The binder covers a largely helical face of Ribonuclease 3 from Acidobacteriota, where leucines, isoleucines and a valine form a hydrophobic patch bordered by polar and charged residues.

Target: MRPDLSSLESAIGHQFGNRELLERALTHSSHVHEQGIAGGAPLEDNEQLEFLGDSILGFLISETLVERLPGYSEGRLSKLKAHIVSAVHLYGVAERLQLGQYLQLGRGEEMSGGRSKRTLLVDALEALLAALYWTPASTKRAILSNNA

Starting binder: DDDDDDKEAFIIFILMVIILLILVLVLKSGDDDDDDDDDDDIDEEDREALAKIAKYKLKRLYRMAAKYKGIDVEDLIEIVDEASKNVFEDED

Here is the predicted structure of the unmutated complex.
Amino acid sequence: MRPDLSSLESAIGHQFGNRELLERALTHSSHVHEQGIAGGAPLEDNEQLEFLGDSILGFLISETLVERLPGYSEGRLSKLKAHIVSAVHLYGVAERLQLGQYLQLGRGEEMSGGRSKRTLLVDALEALLAALYWTPASTKRAILSNNA
Amino acid sequence: DDDDDDKEAFIIFILMVIILLILVLVLKSGDDDDDDDDDDDIDEEDREALAKIAKYKLKRLYRMAAKYKGIDVEDLIEIVDEASKNVFEDED
């Protein structure tokens, strides 16, 4: 039922050489918890990547605002940044990238509509940003050589 | 080091596209809100500033896409083009 990750890689224009980071970014904790009970799949979910991705996104937005709005006070920049990175806008990005179909969810989360839940989609987007940022240099070099 | 800089530029391009898409969606949520004064809290000056940033990043996107022609980024560019058309159509 889940599409092959090569279609997501094509949609974002980046081929992960070792898809481990991409798989991890798309794995919700409910999937890991159910696999741990049943015994089998890796126990890595996207929570650490989401934590890192939140910081990466915040840095990129802060850098852009400071660079492009040098006359704004810190308070004005902070208020504007909070609006830009709000969950509603990040959810819109995740929807346009169609991330929901790629999520790995536990059965309970699947049955409760997890593929469409704002929080899960925003978390996956942030985790995806971290996965892109953390792509190893050798992996990046191999992918670019193949595409060139 | 120079080879690494060129290859890492592709990752930065993808991140830049995501940032641009966020900005476009922010601008879409702020319609002409002379009525709903407290909903999104972006005043007109901030909205204009963000629109200038988004237009700048859109121009950079097209320059970098020409550099990476033949790489599979057309889907990302189409997503940005679709999202940004309503923004610029309303912002005349």
């Amino acid at each position: 039922m889940r599409p092959d990750l090569s279609s997501l890689e094509s949609a974002i224009g980046h081929q992960f050489g070792n898809r481990e980071l991409l798989e991890r970014a798309l794995t919700h904790s409910s999937h890991v918890h159910e696999q741990g009970i049943a015994g089998g799949a890796p126990l890595e979910d996207n929570e650490q990547l989401e934590f890192l991705g939140d910081s990466i996104l915040g840095f990129l937005i802060s850098e852009t605002l400071v660079e492009r709005l040098p006359g704004y006070s810190e308070g004005r920049l902070s208020k504007l940044k909070a609006h830009i990175v709000s969950a509603v806008h990040l959810y819109g990005v995740a929807e346009r990238l169609q991330l929901g179909q790629y999520l790995q969810l536990g059965r309970g989360e699947e049955m409760s509509g997890g593929r469409s839940k704002r929080t899960l989609l925003v978390d996956a987007l942030e985790a995806l940003l971290a996965a892109l940022y953390w792509t190893p240099a050798s992996t990046k070099r191999a992918i670019l050589s193949n595409n060139a | 080091d120079d080879d690494d800089d060129d290859k890492e530029a592709f990752i930065i391009f993808i991140l830049m596209v995501i940032i641009l898409l966020i900005l476009v969606l922010v601008l879409k949520s702020g319609d002409d809100d002379d009525d709903d004064d407290d909903d999104d809290d972006i005043d007109e000056e901030d909205r204009e500033a963000l629109a200038k940033i988004a237009k700048y990043k859109l121009k950079r996107l097209y320059r970098m896409a020409a550099k990476y022609k033949g790489i599979d980024v057309e889907d990302l560019i189409e997503i940005v083009d679709e999202a940004s058309k309503n923004v610029f159509e309303d912002e005349d």

The binder's first helix lies across the patch, and its second and third helices meet the edges. All structures and binding effects here are computed, and none is measured. Each candidate adds mutations to the best binder so far, the incumbent, and is compared with it.

I19V+I22A+D75G is predicted to leave binding about unchanged. In the first helix, V19 still rests on target L60 and I61, whereas A22 only grazes the patch, losing isoleucine's packing against target I84 and L90. Position 75, in the third helix, makes little contact either way. The starting design remains the incumbent.

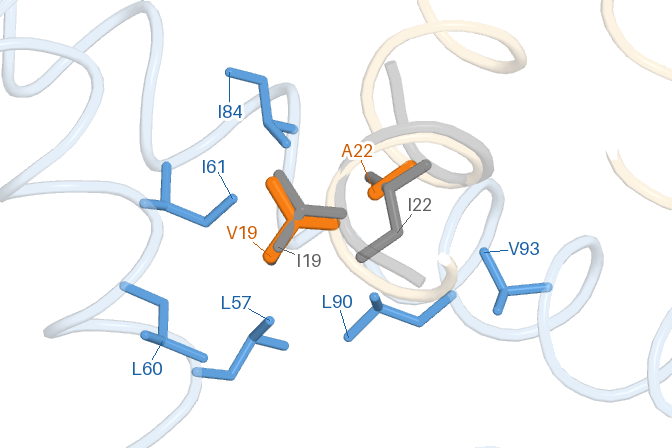
I22A and I19V near target L60, I61, I84 and L90, with old side chains gray, new ones orange and target residues blue. In every panel, a dashed line is a polar contact in that particular model; the text counts only contacts that most of the models share.

L21P+I22E+Y56L is predicted to weaken binding greatly, and no reliable complex emerges. Proline may disrupt the first helix where L21 meets target V93, while glutamate would bring a charge against target I84 and L90. The second helix also gives up the tyrosine lying against target R68.

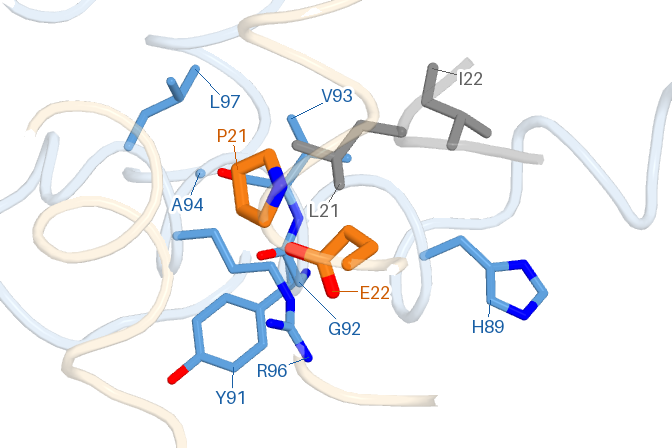
I22E and L21P, overlaid on the earlier pose, near target H89, V93 and R96.

For I14S+I22S+L50M, the predicted effect is strongly negative, with the binder's placement uncertain. Small, polar serines replace isoleucines that cover target H14, L132, I84 and L90, plausibly removing too much hydrophobic surface. Methionine's fit against target L80 and I84 cannot be judged separately.

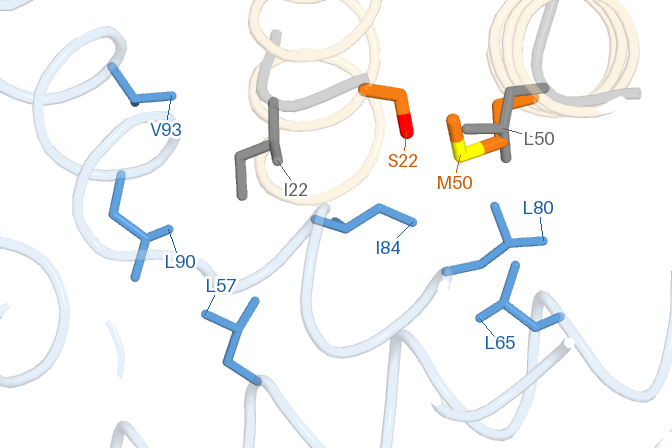
L50M and I22S near target L80, I84 and L90.

L23I+D43E+L50R also brings a large predicted loss and no dependable pose. Binder L23 and L50 both contact target I84, and L50 reaches target L80 too, so arginine probably suits this nonpolar spot poorly. The loop residue D43 only brushes target R76 in the incumbent.

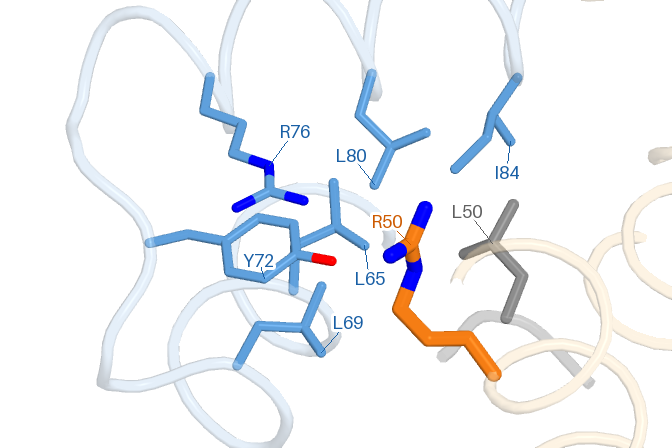
L50R, overlaid on the earlier pose, near target L80 and I84.

With L23F+A49L+D75E, predicted binding is much weaker, and the model cannot place the binder with confidence. All three side chains grow. Phenylalanine may crowd target I84, or leucine may not fit where A49 skims target L69 and Y72.

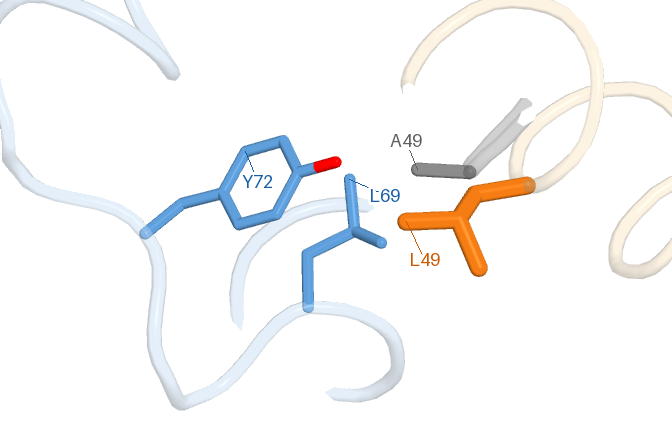
A49L beside target L69 and Y72.

I11Y+V26I+E45Y has a strongly negative predicted effect and yields no trustworthy pose. Tyrosine at 45 cannot keep the second helix's salt bridge to target R76. The other mutations add bulk where the first helix already touches target H14, I84 and H89, and either could contribute.

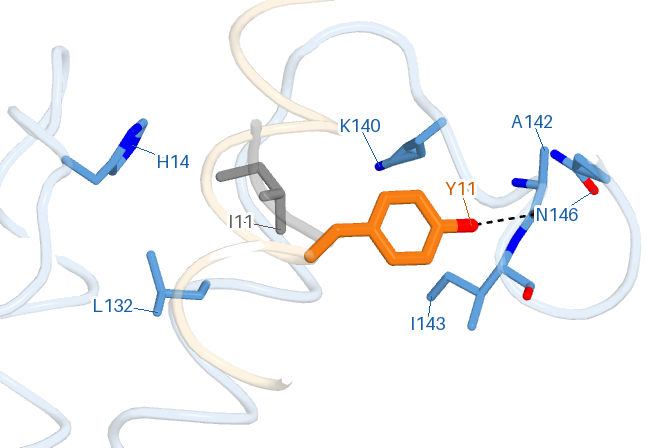
I11Y near target H14 and L132.

L25E+D46W+D72T is predicted to weaken binding. E25 gains a salt bridge to target R96 but loses leucine's contact with target V93. W46 lies against target L80 and H83, giving up aspartate's hydrogen bond to target Y72 and salt bridge to target R76. Loop residue T72 settles against target S10 and G13. The new contacts apparently fail to repay the losses.

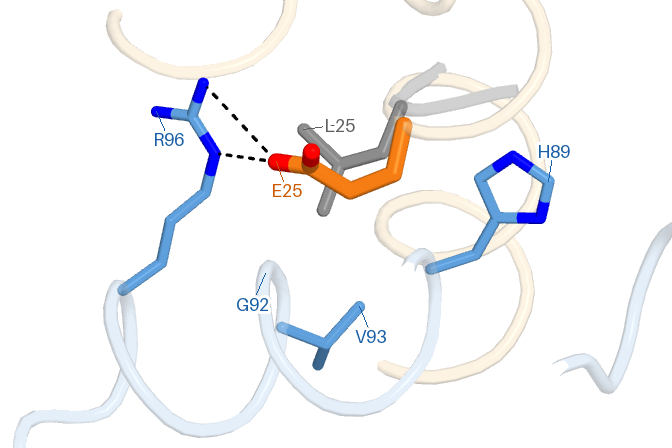
L25E near target H89, G92, V93 and R96.

L25Y+D72F+I79T sharply weakens predicted binding, leaving the pose unresolved. Tyrosine may be too large for leucine's place against target G92, V93 and R96. Phenylalanine adds a ring near target S10 and G13, and threonine shrinks the side chain that leans on target R96.

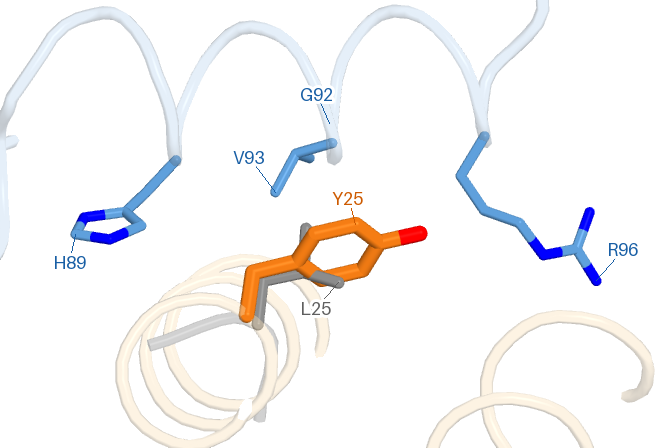
L25Y near target G92, V93 and R96.

The predicted effect of I18V+K57L+A83T is roughly neutral. V18 retains the contact with target L129, and binder T83, in the third helix, adds a hydrogen bond to target R96. Binder position 57 loses its contact with target T64. Gains and losses may cancel, and the incumbent stays.

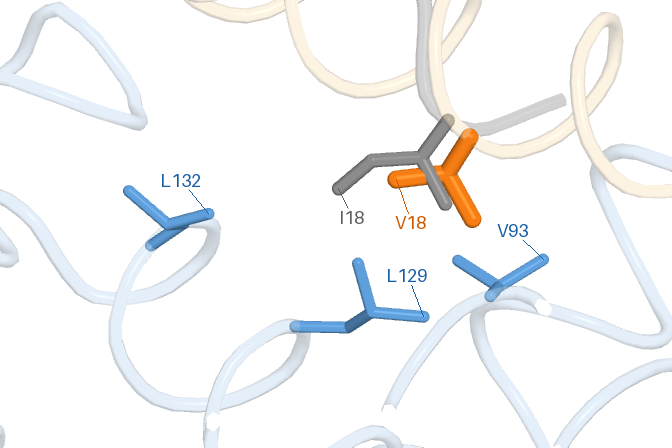
I18V near target V93, L129 and L132.

D5E+I22A+R47F is predicted to weaken binding severely, with no convincing complex. Neither binder D5 nor R47 has a steady target contact. I22A removes packing against target I84 and L90, yet it was tolerated earlier in different company, so the contacts alone do not explain this result.

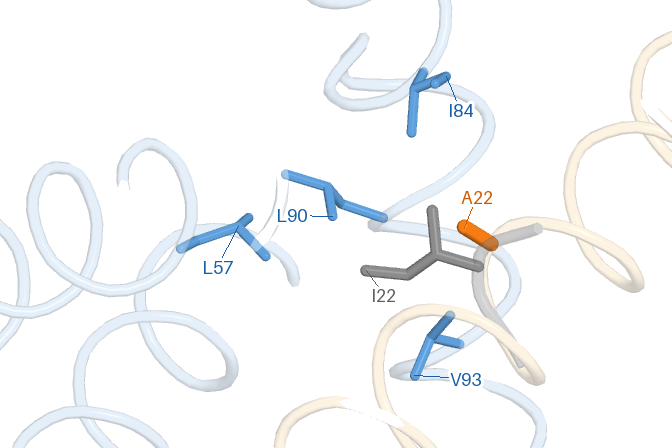
I22A, overlaid on the earlier pose, near target L57, I84, L90 and V93.

For L15I+D72L+L76M, the predicted effect is negative. I15 keeps target L132 but trades target L60 for L129. Binder L72 rests on target S10 and G13, and M76 extends beyond target I12 to A11 and L97. Losing the L60 contact may matter; a wider spread of contacts need not mean a better fit.

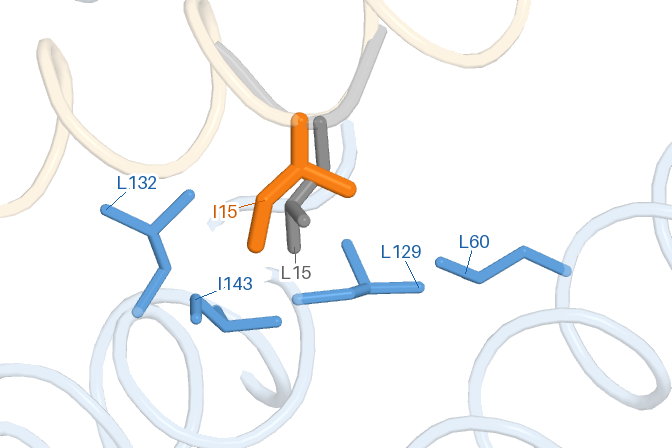
L15I near target L60, L129 and L132.

L21V+D46E+A49F causes a steep drop in predicted binding, and no pose is credible. Valine shortens the side chain facing target V93. Glutamate keeps the charge at 46, but its extra length may upset the bonds to target Y72 and R76, especially with a phenylalanine introduced one helical turn away.

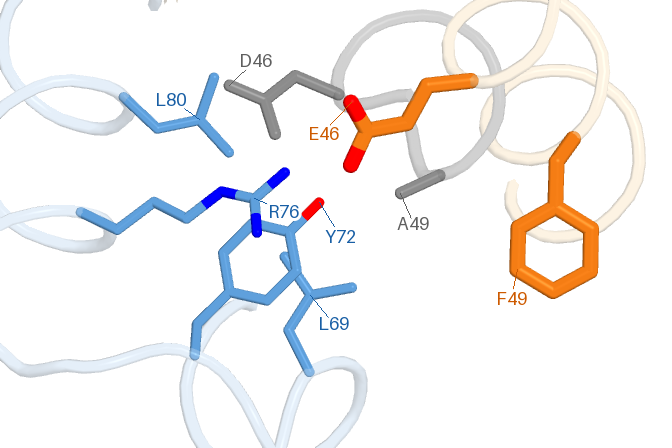
D46E and A49F, overlaid on the earlier pose, near target L69, Y72 and R76.

I14N+L23S+I79E is predicted to weaken binding greatly, and the binder adopts a different pose. N14 loses isoleucine's contacts with target H14 and L132. S23 leaves target I84 to hydrogen-bond with the backbone of target H89, while E79 pairs with target R96. These polar links seem poor substitutes for hydrophobic packing.

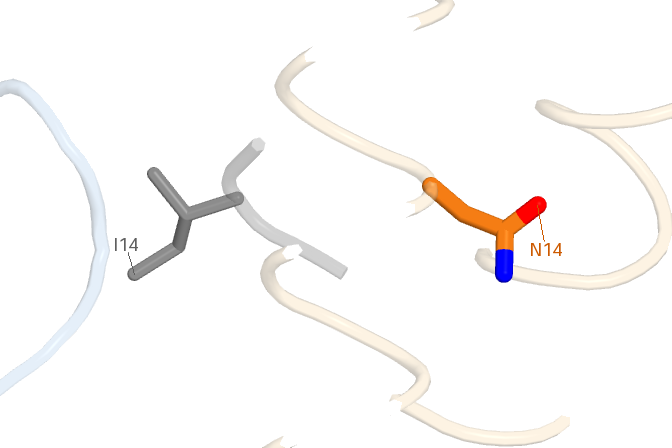
I14N, with the old binder overlaid on the new pose and no target residue close enough to draw.

D1S+K7E+N86E is predicted to strengthen binding. None of the original three residues holds a steady target contact. E86, in the third helix, now forms a salt bridge with target R96, E7 lightly touches target H14 and T135, and S1 stays free. The bridge is a plausible contributor, since it comes without replacing a hydrophobic residue. This candidate becomes the incumbent.

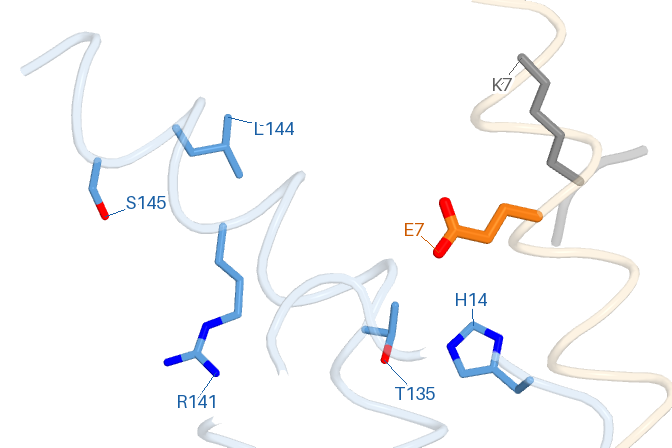
K7E near target H14, T135 and R141.

F10Y+I71H+A83T has a positive predicted effect. In the incumbent, F10 only grazes target G13; tyrosine sits against it and hydrogen-bonds to its backbone, as the added hydroxyl allows. Binder H71 makes no steady contact, and T83 hardly reaches target R96, although binder D72 gains a hydrogen bond to target Q15. Y10 is the likeliest contributor, and all three mutations carry forward.

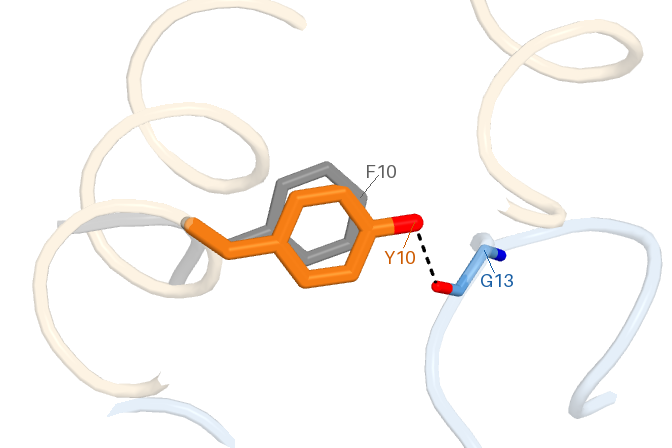
F10Y beside target G13.

M16Y+I19V+V24L strengthens predicted binding further. Where methionine has no steady contact, Y16 lies on target L60 and hydrogen-bonds to target E63, matching both chemistries at the patch's edge. V19 keeps target L60 and I61, and L24 makes no lasting contact. Elsewhere, binder D75 gains a hydrogen bond to target S10, while the bond to target Q15 disappears. Y16 offers the clearest explanation, though it is not tested alone. All three mutations join the incumbent.

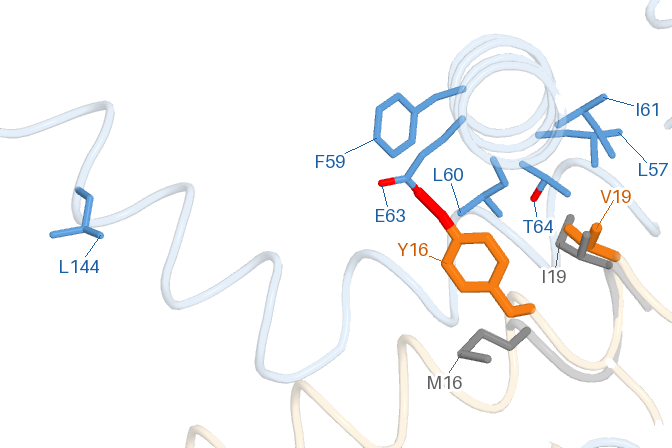
I19V and M16Y near target L60, I61 and E63.

D4E+D5E+D75N makes little predicted difference to binding. E4 forms a salt bridge with target R141, and E5 stays unengaged. N75 keeps a hydrogen bond to target S10 and adds one to its backbone. These extra peripheral bonds may gain little over contact with water, and the mutations are not kept.

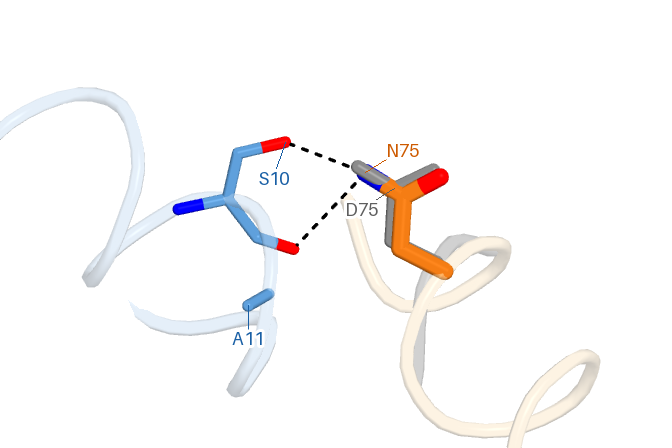
D75N beside target S10 and A11.

The best design therefore carries D1S+K7E+F10Y+M16Y+I19V+V24L+I71H+A83T+N86E. It is predicted to bind far better than the start, with a confidently modelled interface.

Final binder: SDDDDDEEAYIIFILYVIVLLILLLVLKSGDDDDDDDDDDDIDEEDREALAKIAKYKLKRLYRMAAKYKGHDVEDLIEIVDETSKEVFEDED

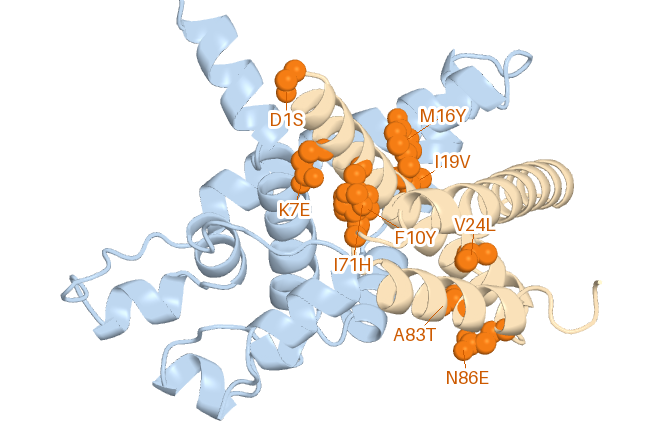
The final complex, with the target pale blue, the binder pale orange and side chains that differ from the start as orange spheres.

For this target, the predictions favor a helix of aliphatic side chains across the hydrophobic patch. Binder L15 and I18 cover target L129, V19 covers target L60 and I61, and binder positions 21, 22, 23, 25 and 26 spread over target I84, L90 and V93. From the second helix, L50 adds cover on target L80 and I84.

Around the edge, the predictions favor side chains matched to polar partners: tyrosine at binder 10 for the target G13 backbone, tyrosine at 16 for target L60 and E63, E45 and D46 for target R76, and E86 for target R96.

They disfavor combinations that put proline, charge or small polar residues into the hydrophobic face, or add bulk at binder positions 23, 25 and 49. Because every candidate changes several residues, these preferences remain inferences: preserve the packing, and add polar contacts from positions that contribute little to it.